The surface our binder covers is mostly helical, and its chemistry changes along the way: hydrophobic side chains at one end, small polar ones in the middle, and charges scattered between and beyond them. It belongs to a metal-sensitive transcriptional regulator from Actinomycetes. Every structure here, and everything we conclude about binding, comes from computational prediction rather than measurement.

The target's sequence is: MTAPSVAGPAPGQRHEIVTRLHRAEGQVRGIAAMVEQDRSCIDVLTQLSAASSALRSVAVLLLEEHLRACVTDSPEHVPEATIEAVSEAISRLLHS

We start from this two-helix, 76-residue minibinder: MSKFEELLEAVREFERESREIDDEIQDLADAFRARPPGDEDEDDEEAALARQRKLNDEQDAAFKELARRLEAILRS

Modelled complex:
């Protein structure tokens, strides 16, 4: 039995995150096939945009779940390591 | 309201907006995937590129605003 790879997500949210990741995986595989078949640039770019958006959605869900866990565990005191982790997550979202 | 509650509320509001933008991006991709191969309409392609850029720009702007809000909350 595989332990959850994302600390903190509720079981239902974990399922949604994994489902979205699988959708993005299929999209990327399809894009590779489209490129090999010389599909038009607009078709490929449109699919790339959709795959990128799906991954961004996962990142936002992960951040939301992390913050929810922080609220539950320590609503009044914020450990410095937690502040750094949230700041890093936000930075990574901006560069994604 | 605690600092983490403020952060969580901001992210939840953003998540709902980001999901709406993502739905439009997915709809655009689905529409173009459904086109028959060889259906060459240059006006449709130009319009799709413009719409895709606008949606991407809206997402980027929303993410930048979220980052500013979260940083301000963390500093306060």
């Amino acid at each position: 039995m595989t332990a959850p790879s994302v600390a903190g997500p509720a079981p239902g949210q974990r399922h949604e995150i994994v489902t979205r990741l699988h959708r993005a995986e299929g999209q990327v595989r399809g894009i590779a096939a489209m490129v090999e078949q010389d599909r038009s640039c607009i078709d490929v770019l449109t699919q790339l945009s959709a795959a990128s958006s799906a991954l961004r959605s996962v990142a936002v869900l992960l951040l939301e779940e992390h913050l929810r866990a922080c609220v539950t565990d320590s609503p009044e005191h914020v450990p410095e390591a937690t502040i750094e982790a949230v700041s890093e997550a936000i930075s990574r979202l901006l560069h994604s | 309201m605690s600092k983490f509650e403020e952060l969580l509320e901001a992210v939840r509001e953003f998540e709902r907006e980001s999901r709406e933008i993502d739905d439009e991006i997915q709809d655009l991709a689905d529409a173009f995937r459904a086109r028959p191969p060889g259906d060459e309409d240059e006006d449709d392609e130009e319009a799709a590129l413009a719409r895709q850029r606008k949606l991407n720009d809206e997402q980027d702007a929303a993410f930048k605003e979220l980052a500013r809000r979260l940083e301000a909350i963390l500093r306060s």

In each round, a script edits the binder and the result is compared with the parent, the best design so far.

We begin with F4D/V11I, in the binder's first helix. Phe4 rests against target Cys70, Val78 and Thr82, and Val11 against target Leu63, Glu64 and Leu67. Where these edits are made, predicted affinity slips, so the parent stays. Asp4 touches target Val71 and hydrogen-bonds to the backbone of Val78, while Ile11 loses target Leu63. A charge probably suits this greasy patch poorly, though Ile11 may share the blame.

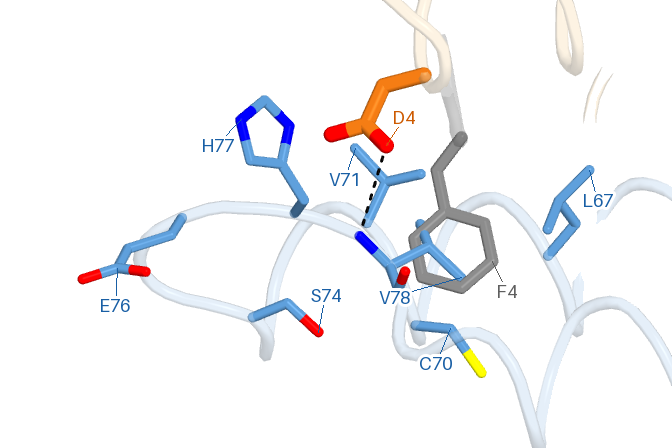
F4D near target Cys70, Val71 and Val78, with the old side chain in gray, the new one in orange and target residues in blue. Here and below, any dashes link polar atoms that lie close in one sampled model; the text goes by what most predictions agree on, which may be fewer bonds.

Next, F4L replaces that same ring beside target Cys70, Val78 and Thr82. With this variant, binding is expected to increase, and it becomes the parent. Leu4 keeps target Cys70 and Val78 and adds Val71, Ile83 and Val86. A branched, flexible side chain apparently settles into this patch better than a flat ring.

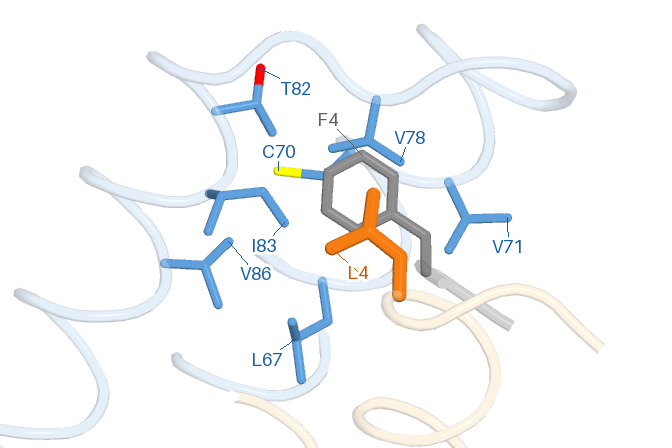
F4L among target Cys70, Val71, Val78, Ile83 and Val86.

Now take R12Q/E15R. Binder Arg12 forms a salt bridge with target Glu64 but lies near target Arg68; binder Glu15 touches target Val60 and Leu61, close to the like charge of Glu64. Note that this pair is expected to strengthen the complex greatly, so we carry both forward. Gln12 still touches target Glu64, and Arg15 takes over the salt bridge while keeping the hydrophobic contacts. Relieving both repulsions probably outweighs placing Arg15 near target Arg20.

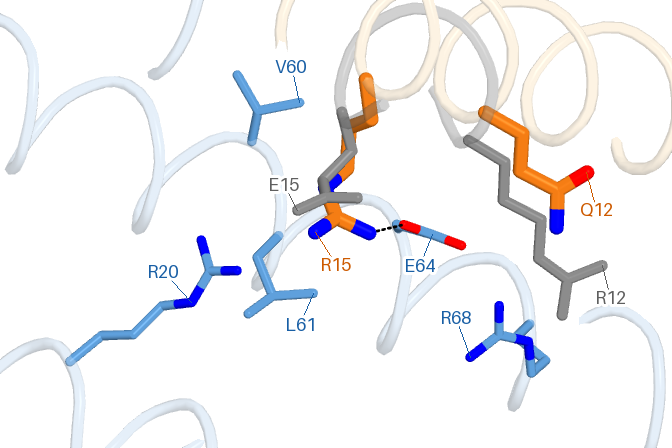
R12Q/E15R with target Arg20, Val60, Leu61, Glu64 and Arg68.

F14H/L74F involves both helices. Phe14 lies against target Val60, and Leu74 against target Ser87 and Ile90. The binding outlook is likely negative, and we keep the parent. His14 still meets target Val60, but Phe74 loses Ile90. That loss could be responsible, as could the greater polarity of histidine.

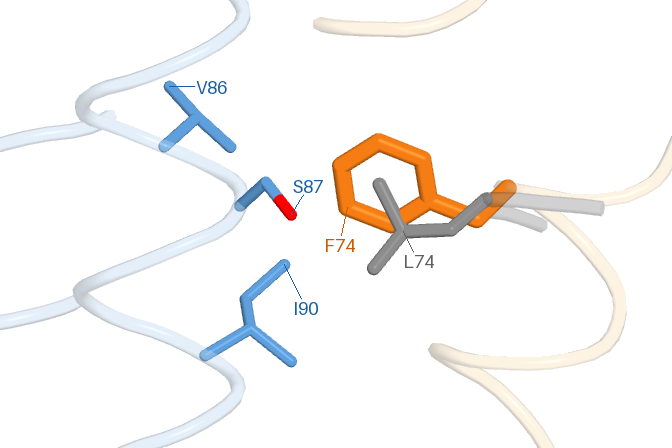
L74F beside target Val86, Ser87 and Ile90.

In R15D/Q26N, we edit the arginine paired with target Glu64 and a glutamine that hydrogen-bonds to target Gln27 and the backbone of Ala50. What is modeled here appears to impair binding, and neither edit stays. Asp15 faces target Glu64 with a like charge and gives up Val60 and Leu61. Asn26 keeps target Gln27 but loses Ala50. Both replacements may be too short, and the charge reversal probably adds to the cost.

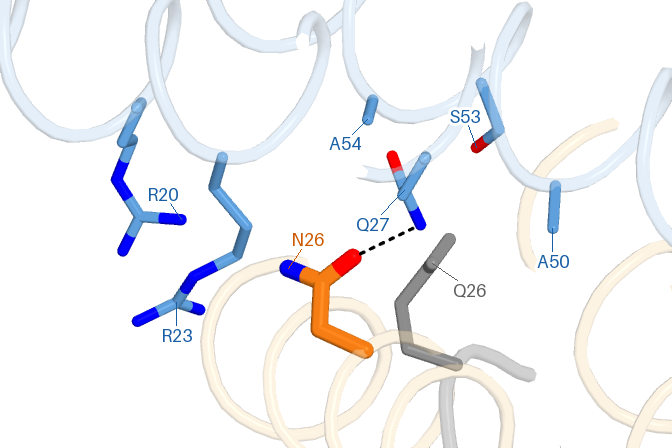
Q26N with target Arg23, Gln27 and Ala50.

Then comes Q12R/A29S. Gln12 touches target Glu64, and the backbone of Ala29 hydrogen-bonds to target Gln47. The change seems to do essentially nothing to predicted binding, so the parent stands. Arg12 regains its salt bridge, and Ser29 bonds to target Gln27 and Gln47. Since restoring Arg12 carries no evident cost, Arg15 probably supplied most of the earlier gain, unless Ser29 masks a loss.

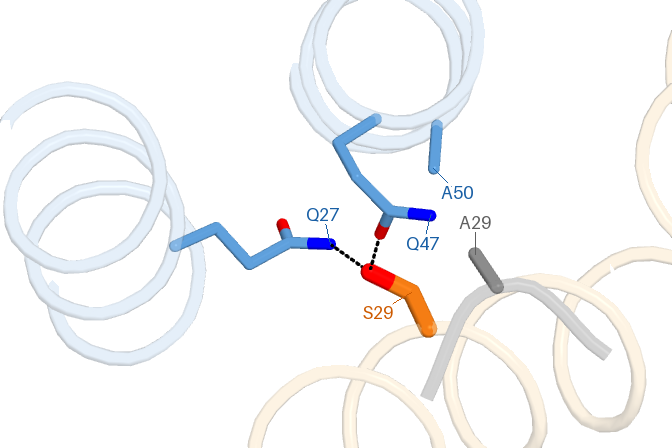
A29S near target Gln27, Gln47 and Ala50.

L74M alters the leucine that meets target Ser87 and Ile90. Where this edit is made, modeled affinity is preserved, and the parent keeps its place. Met74 holds both contacts, suggesting that a flexible hydrophobic chain can stand in for leucine here.

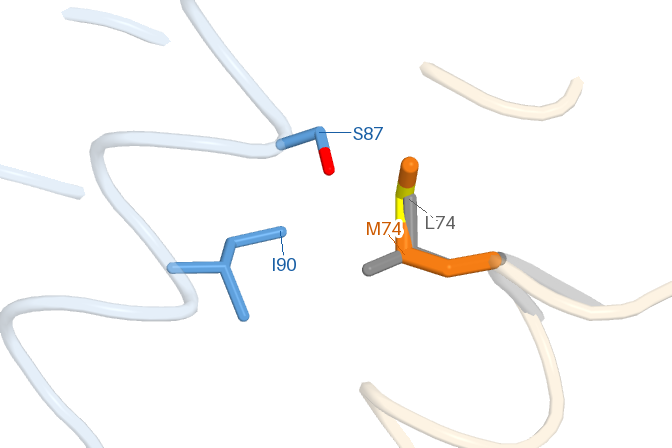
L74M against target Ser87 and Ile90.

In E5P/L49M, the outgoing Glu5 touches target Val71, and Leu49 touches target Ile42. Binding is expected to decrease relative to the parent, which we retain. Met49 keeps its partner, but Pro5 only grazes target Val71. Proline may disturb the start of the helix, although this round cannot separate the edits.

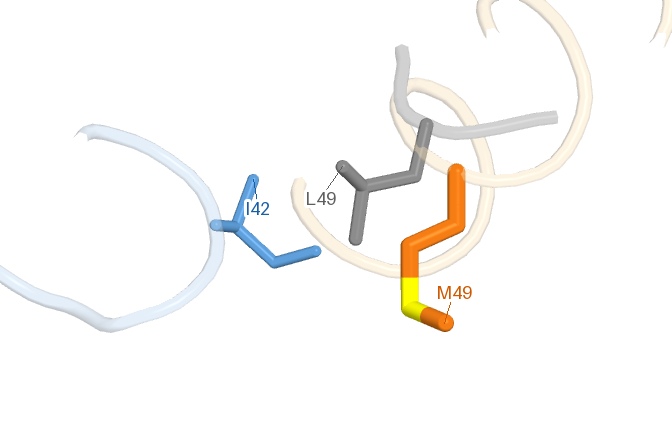
L49M beside target Ile42, with the old binder superimposed on the new pose.

F63S takes us to the second helix, where Phe63 lies against target Arg56, Leu93 and Leu94. This edit is expected to weaken the complex severely, and it is dropped. Ser63 scarcely reaches target Arg56 and Leu94, and binder Leu7 and Leu74 lose target Ile90. A small polar group probably leaves a hollow in this hydrophobic cluster.

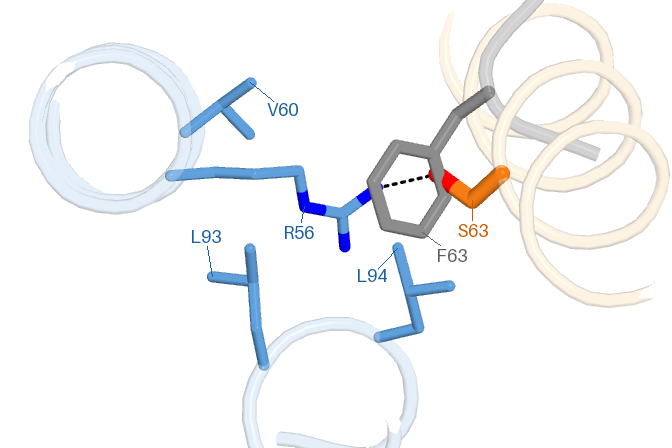
F63S with target Arg56, Val60, Leu93 and Leu94.

For D22T/L70I, we start with Asp22 brushing target Ser53 and Ser57, and Leu70 resting on target Ile90. The outlook for binding is likely negative, so the parent remains. The new side chains make much the same contacts, which leaves the result largely unexplained. Elsewhere, binder Gln26 loses target Ala50 and binder Phe63 loses target Leu93, perhaps because beta-branched residues sit less comfortably in helices.

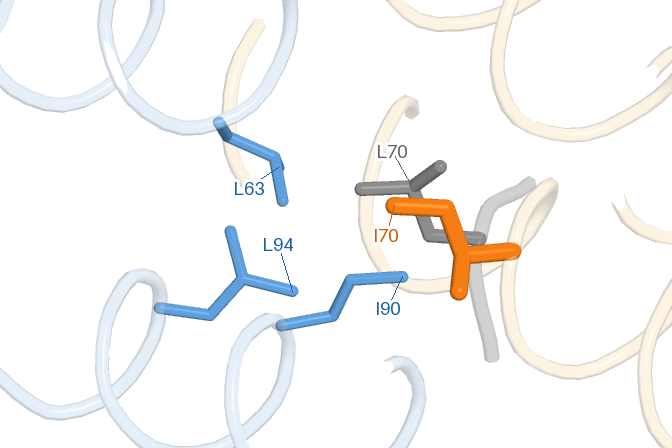
L70I near target Leu63, Ile90 and Leu94.

F63A returns to the ring against target Arg56, Leu93 and Leu94. In the model, it appears to impair binding greatly, and we keep Phe63. Alanine, like serine, makes only glancing contact. Because alanine is nonpolar and favors helices, lost bulk is the likely explanation for both results.

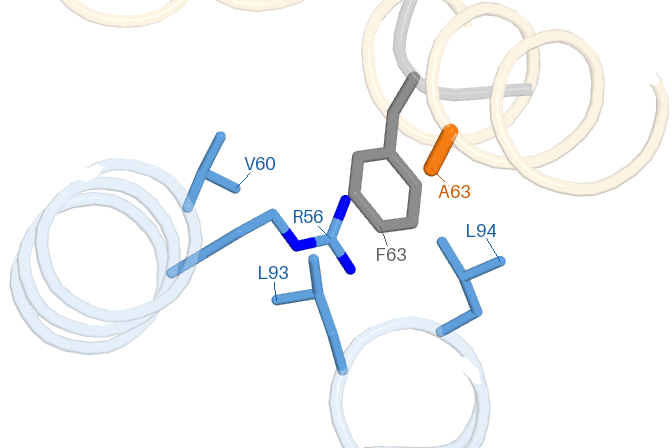
F63A with target Arg56, Val60, Leu93 and Leu94.

Consider Q52M/A67V, where Gln52 skims target Thr46 and Ala67 touches target Leu94. The change seems to hurt predicted binding, and it is set aside. Met52 now meets target Ser49, and Val67 stays on Leu94. The contacts offer no clear cause, though valine might crowd a space suited to alanine.

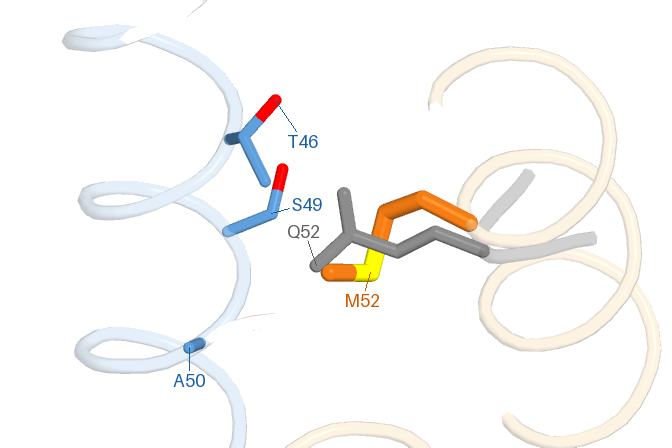
Q52M near target Thr46, Ser49 and Ala50.

A29Y edits the alanine whose backbone bonds to target Gln47. Where tyrosine goes in, computed affinity falls, leaving the parent in place. Tyr29 lies against target Gln27 and Gln47 and bonds to the Gln27 backbone. However, binder Ile25 loses target Ala50, and binder Gln26 loses its hydrogen bonds. The ring appears to make its contacts by displacing its neighbors.

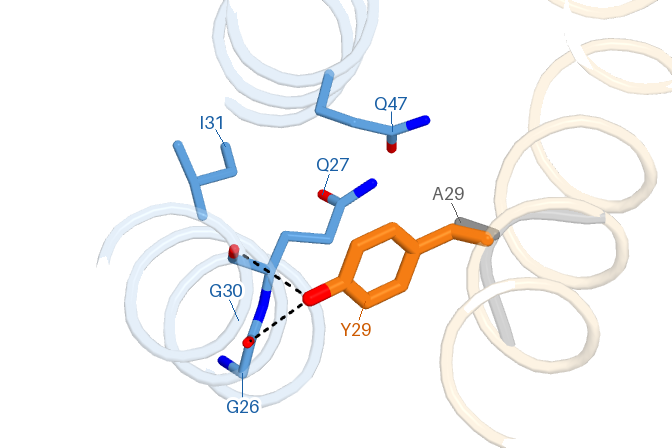
A29Y near target Gln27, Gly30 and Gln47, with the old binder overlaid on the new pose.

L4N/E71K changes Leu4, nestled among target Cys70, Val78, Ile83 and Val86, and Glu71, which touches target Leu94. Binding is expected to drop far below the parent's, so neither edit survives. Asn4 leaves that patch for target Val71 and the backbone of Pro75, while Lys71 only brushes target Ser87. As with Asp4, a hydrogen bond seems poor compensation for hydrophobic burial, though Lys71 may contribute.

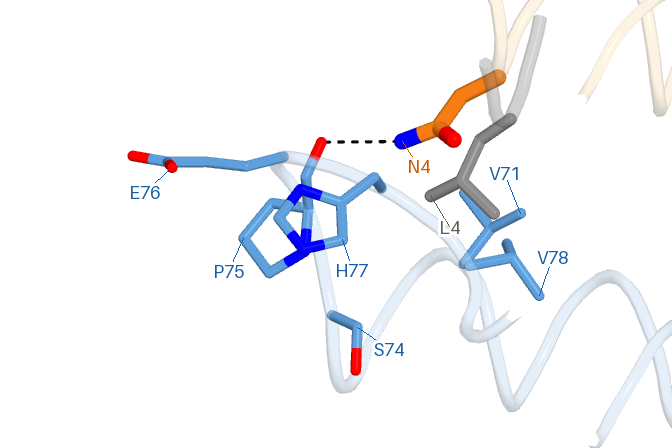
L4N near target Val71, Pro75 and Val78, with the old binder superimposed on the new pose.

With A29R/F32V, we revisit Ala29 at target Gln47, along with Phe32, which covers target Asp43 and Thr46. The pair is expected to weaken the complex, and the parent stays. Neither new residue makes a lasting contact. Binder Ile25 and Gln26 lose the same partners as with Tyr29, again suggesting crowding at position 29, while Val32 may simply be too short.

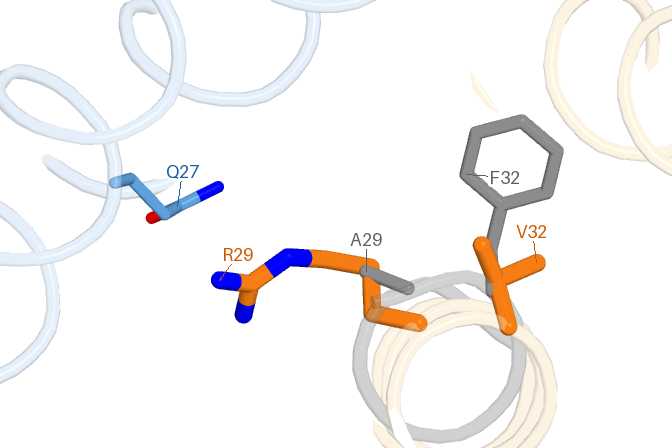
A29R/F32V near target Gln27, with the old binder overlaid on the new pose.

E45K/N56K edits the second helix, where Glu45 has no stable partner on the target and Asn56 hydrogen-bonds to target Ser49. The binding outlook is likely positive, and this becomes the parent. Lys45 forms a salt bridge with target Asp43, and Lys56 bonds to target Ser53, despite the nearby positive charge of target Arg56. Binder Asp30 also pairs with target Arg23. The new polar contacts plausibly help, but we cannot credit either lysine alone.

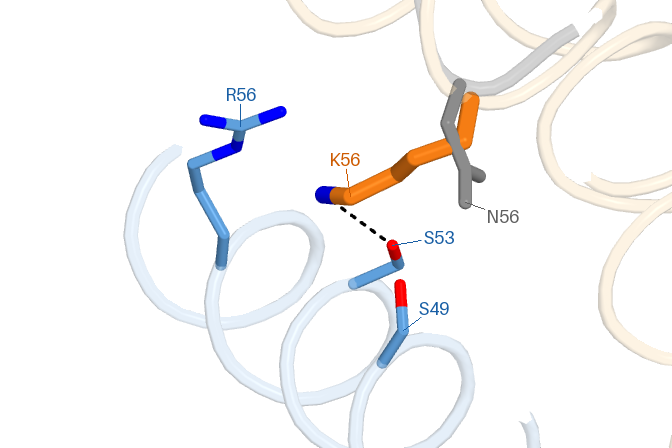
N56K with target Ser49, Ser53 and Arg56.

In Q52F/Q59E, the old Gln52 touches target Thr46, and Gln59 bonds to target Ser53. The modeled edits appear to impair binding severely, and both are discarded. Glu59 keeps the bond, and Phe52 meets target Leu45 and Ser49, but the binder shifts and its Leu4 loses target Cys70, Val78 and Ile83. The ring may be levering it out of position.

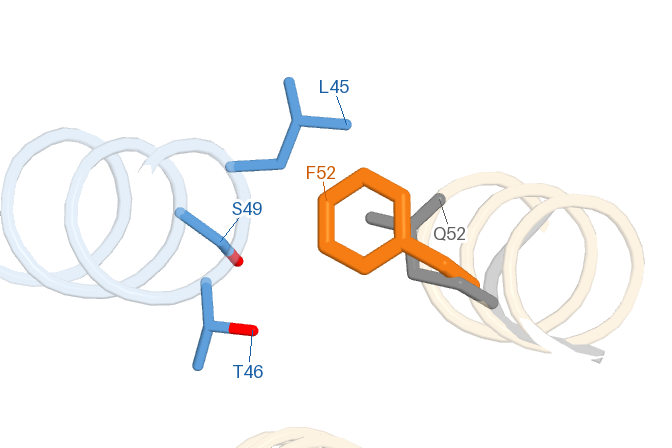
Q52F near target Leu45, Thr46 and Ser49, with the old binder superimposed on the new pose.

D30A/R33A involves Asp30, paired with target Arg23, and Arg33, which touches target Met34 and bonds to Gln47. The change seems to make little difference to predicted binding, so we stay with the parent. Both polar links disappear, leaving Ala33 just skimming target Gln47. They probably contribute little, perhaps because water competes for them.

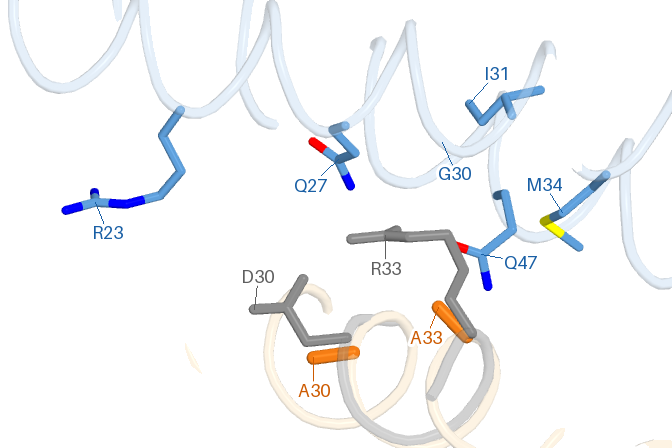
D30A/R33A with target Arg23, Met34 and Gln47.

E5Q/Q52F edits Glu5, against target Val71, and Gln52, against target Thr46. Where these edits are made, predicted affinity plunges, and the parent is kept. Gln5 has no steady partner, and Phe52 again meets target Leu45 and Ser49 as the binder shifts and Leu4 loses the same contacts. Seeing this with two different companion edits points to Phe52 as the likely cause.

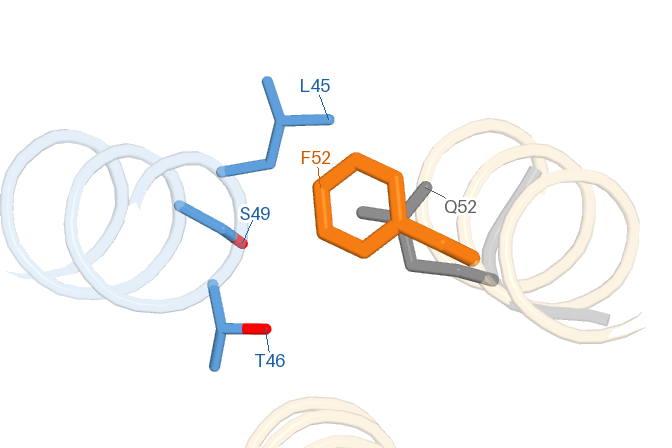
Q52F beside target Leu45, Thr46 and Ser49, with the old binder overlaid on the new pose.

Our best design therefore carries F4L/R12Q/E15R/E45K/N56K. It has a confidently modeled interface and is predicted to bind far better than the starting design.

Its sequence is: MSKLEELLEAVQEFRRESREIDDEIQDLADAFRARPPGDEDEDDKEAALARQRKLKDEQDAAFKELARRLEAILRS

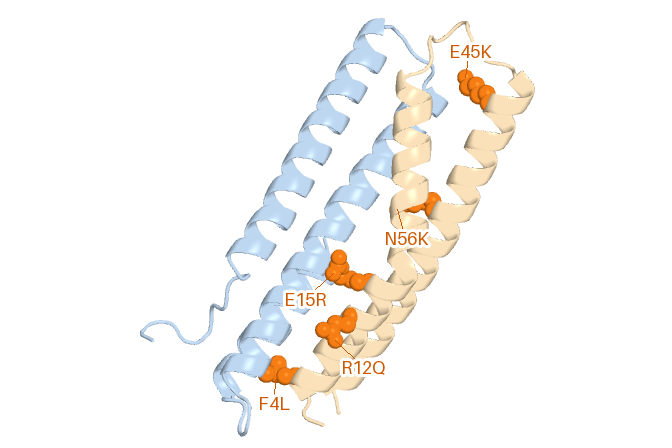
The final complex, with the target in pale blue, the binder in pale orange and side chains that differ from the start as orange spheres.

So what does this target want? The predictions favor two hydrophobic anchors on the binder: leucine at 4, among target Cys70, Val78, Ile83 and Val86, and the bulk of phenylalanine at 63, against target Arg56, Leu93 and Leu94. Leucine or methionine at binder position 74 covers target Ile90. They also favor arginine at 15, long enough to cross target Val60 and Leu61 and pair with Glu64, and, taken together, lysines at 45 and 56 facing target Asp43 and Ser53. Binder Gln26 seems worth keeping for its bond to target Ala50, whereas the side chains at 30 and 33 look dispensable.

The predictions argue against polar residues at binder position 4, acids at 15, small side chains at 63, large ones at 29 and phenylalanine at 52. An added contact seems most useful when it leaves the neighboring contacts and the anchors in place.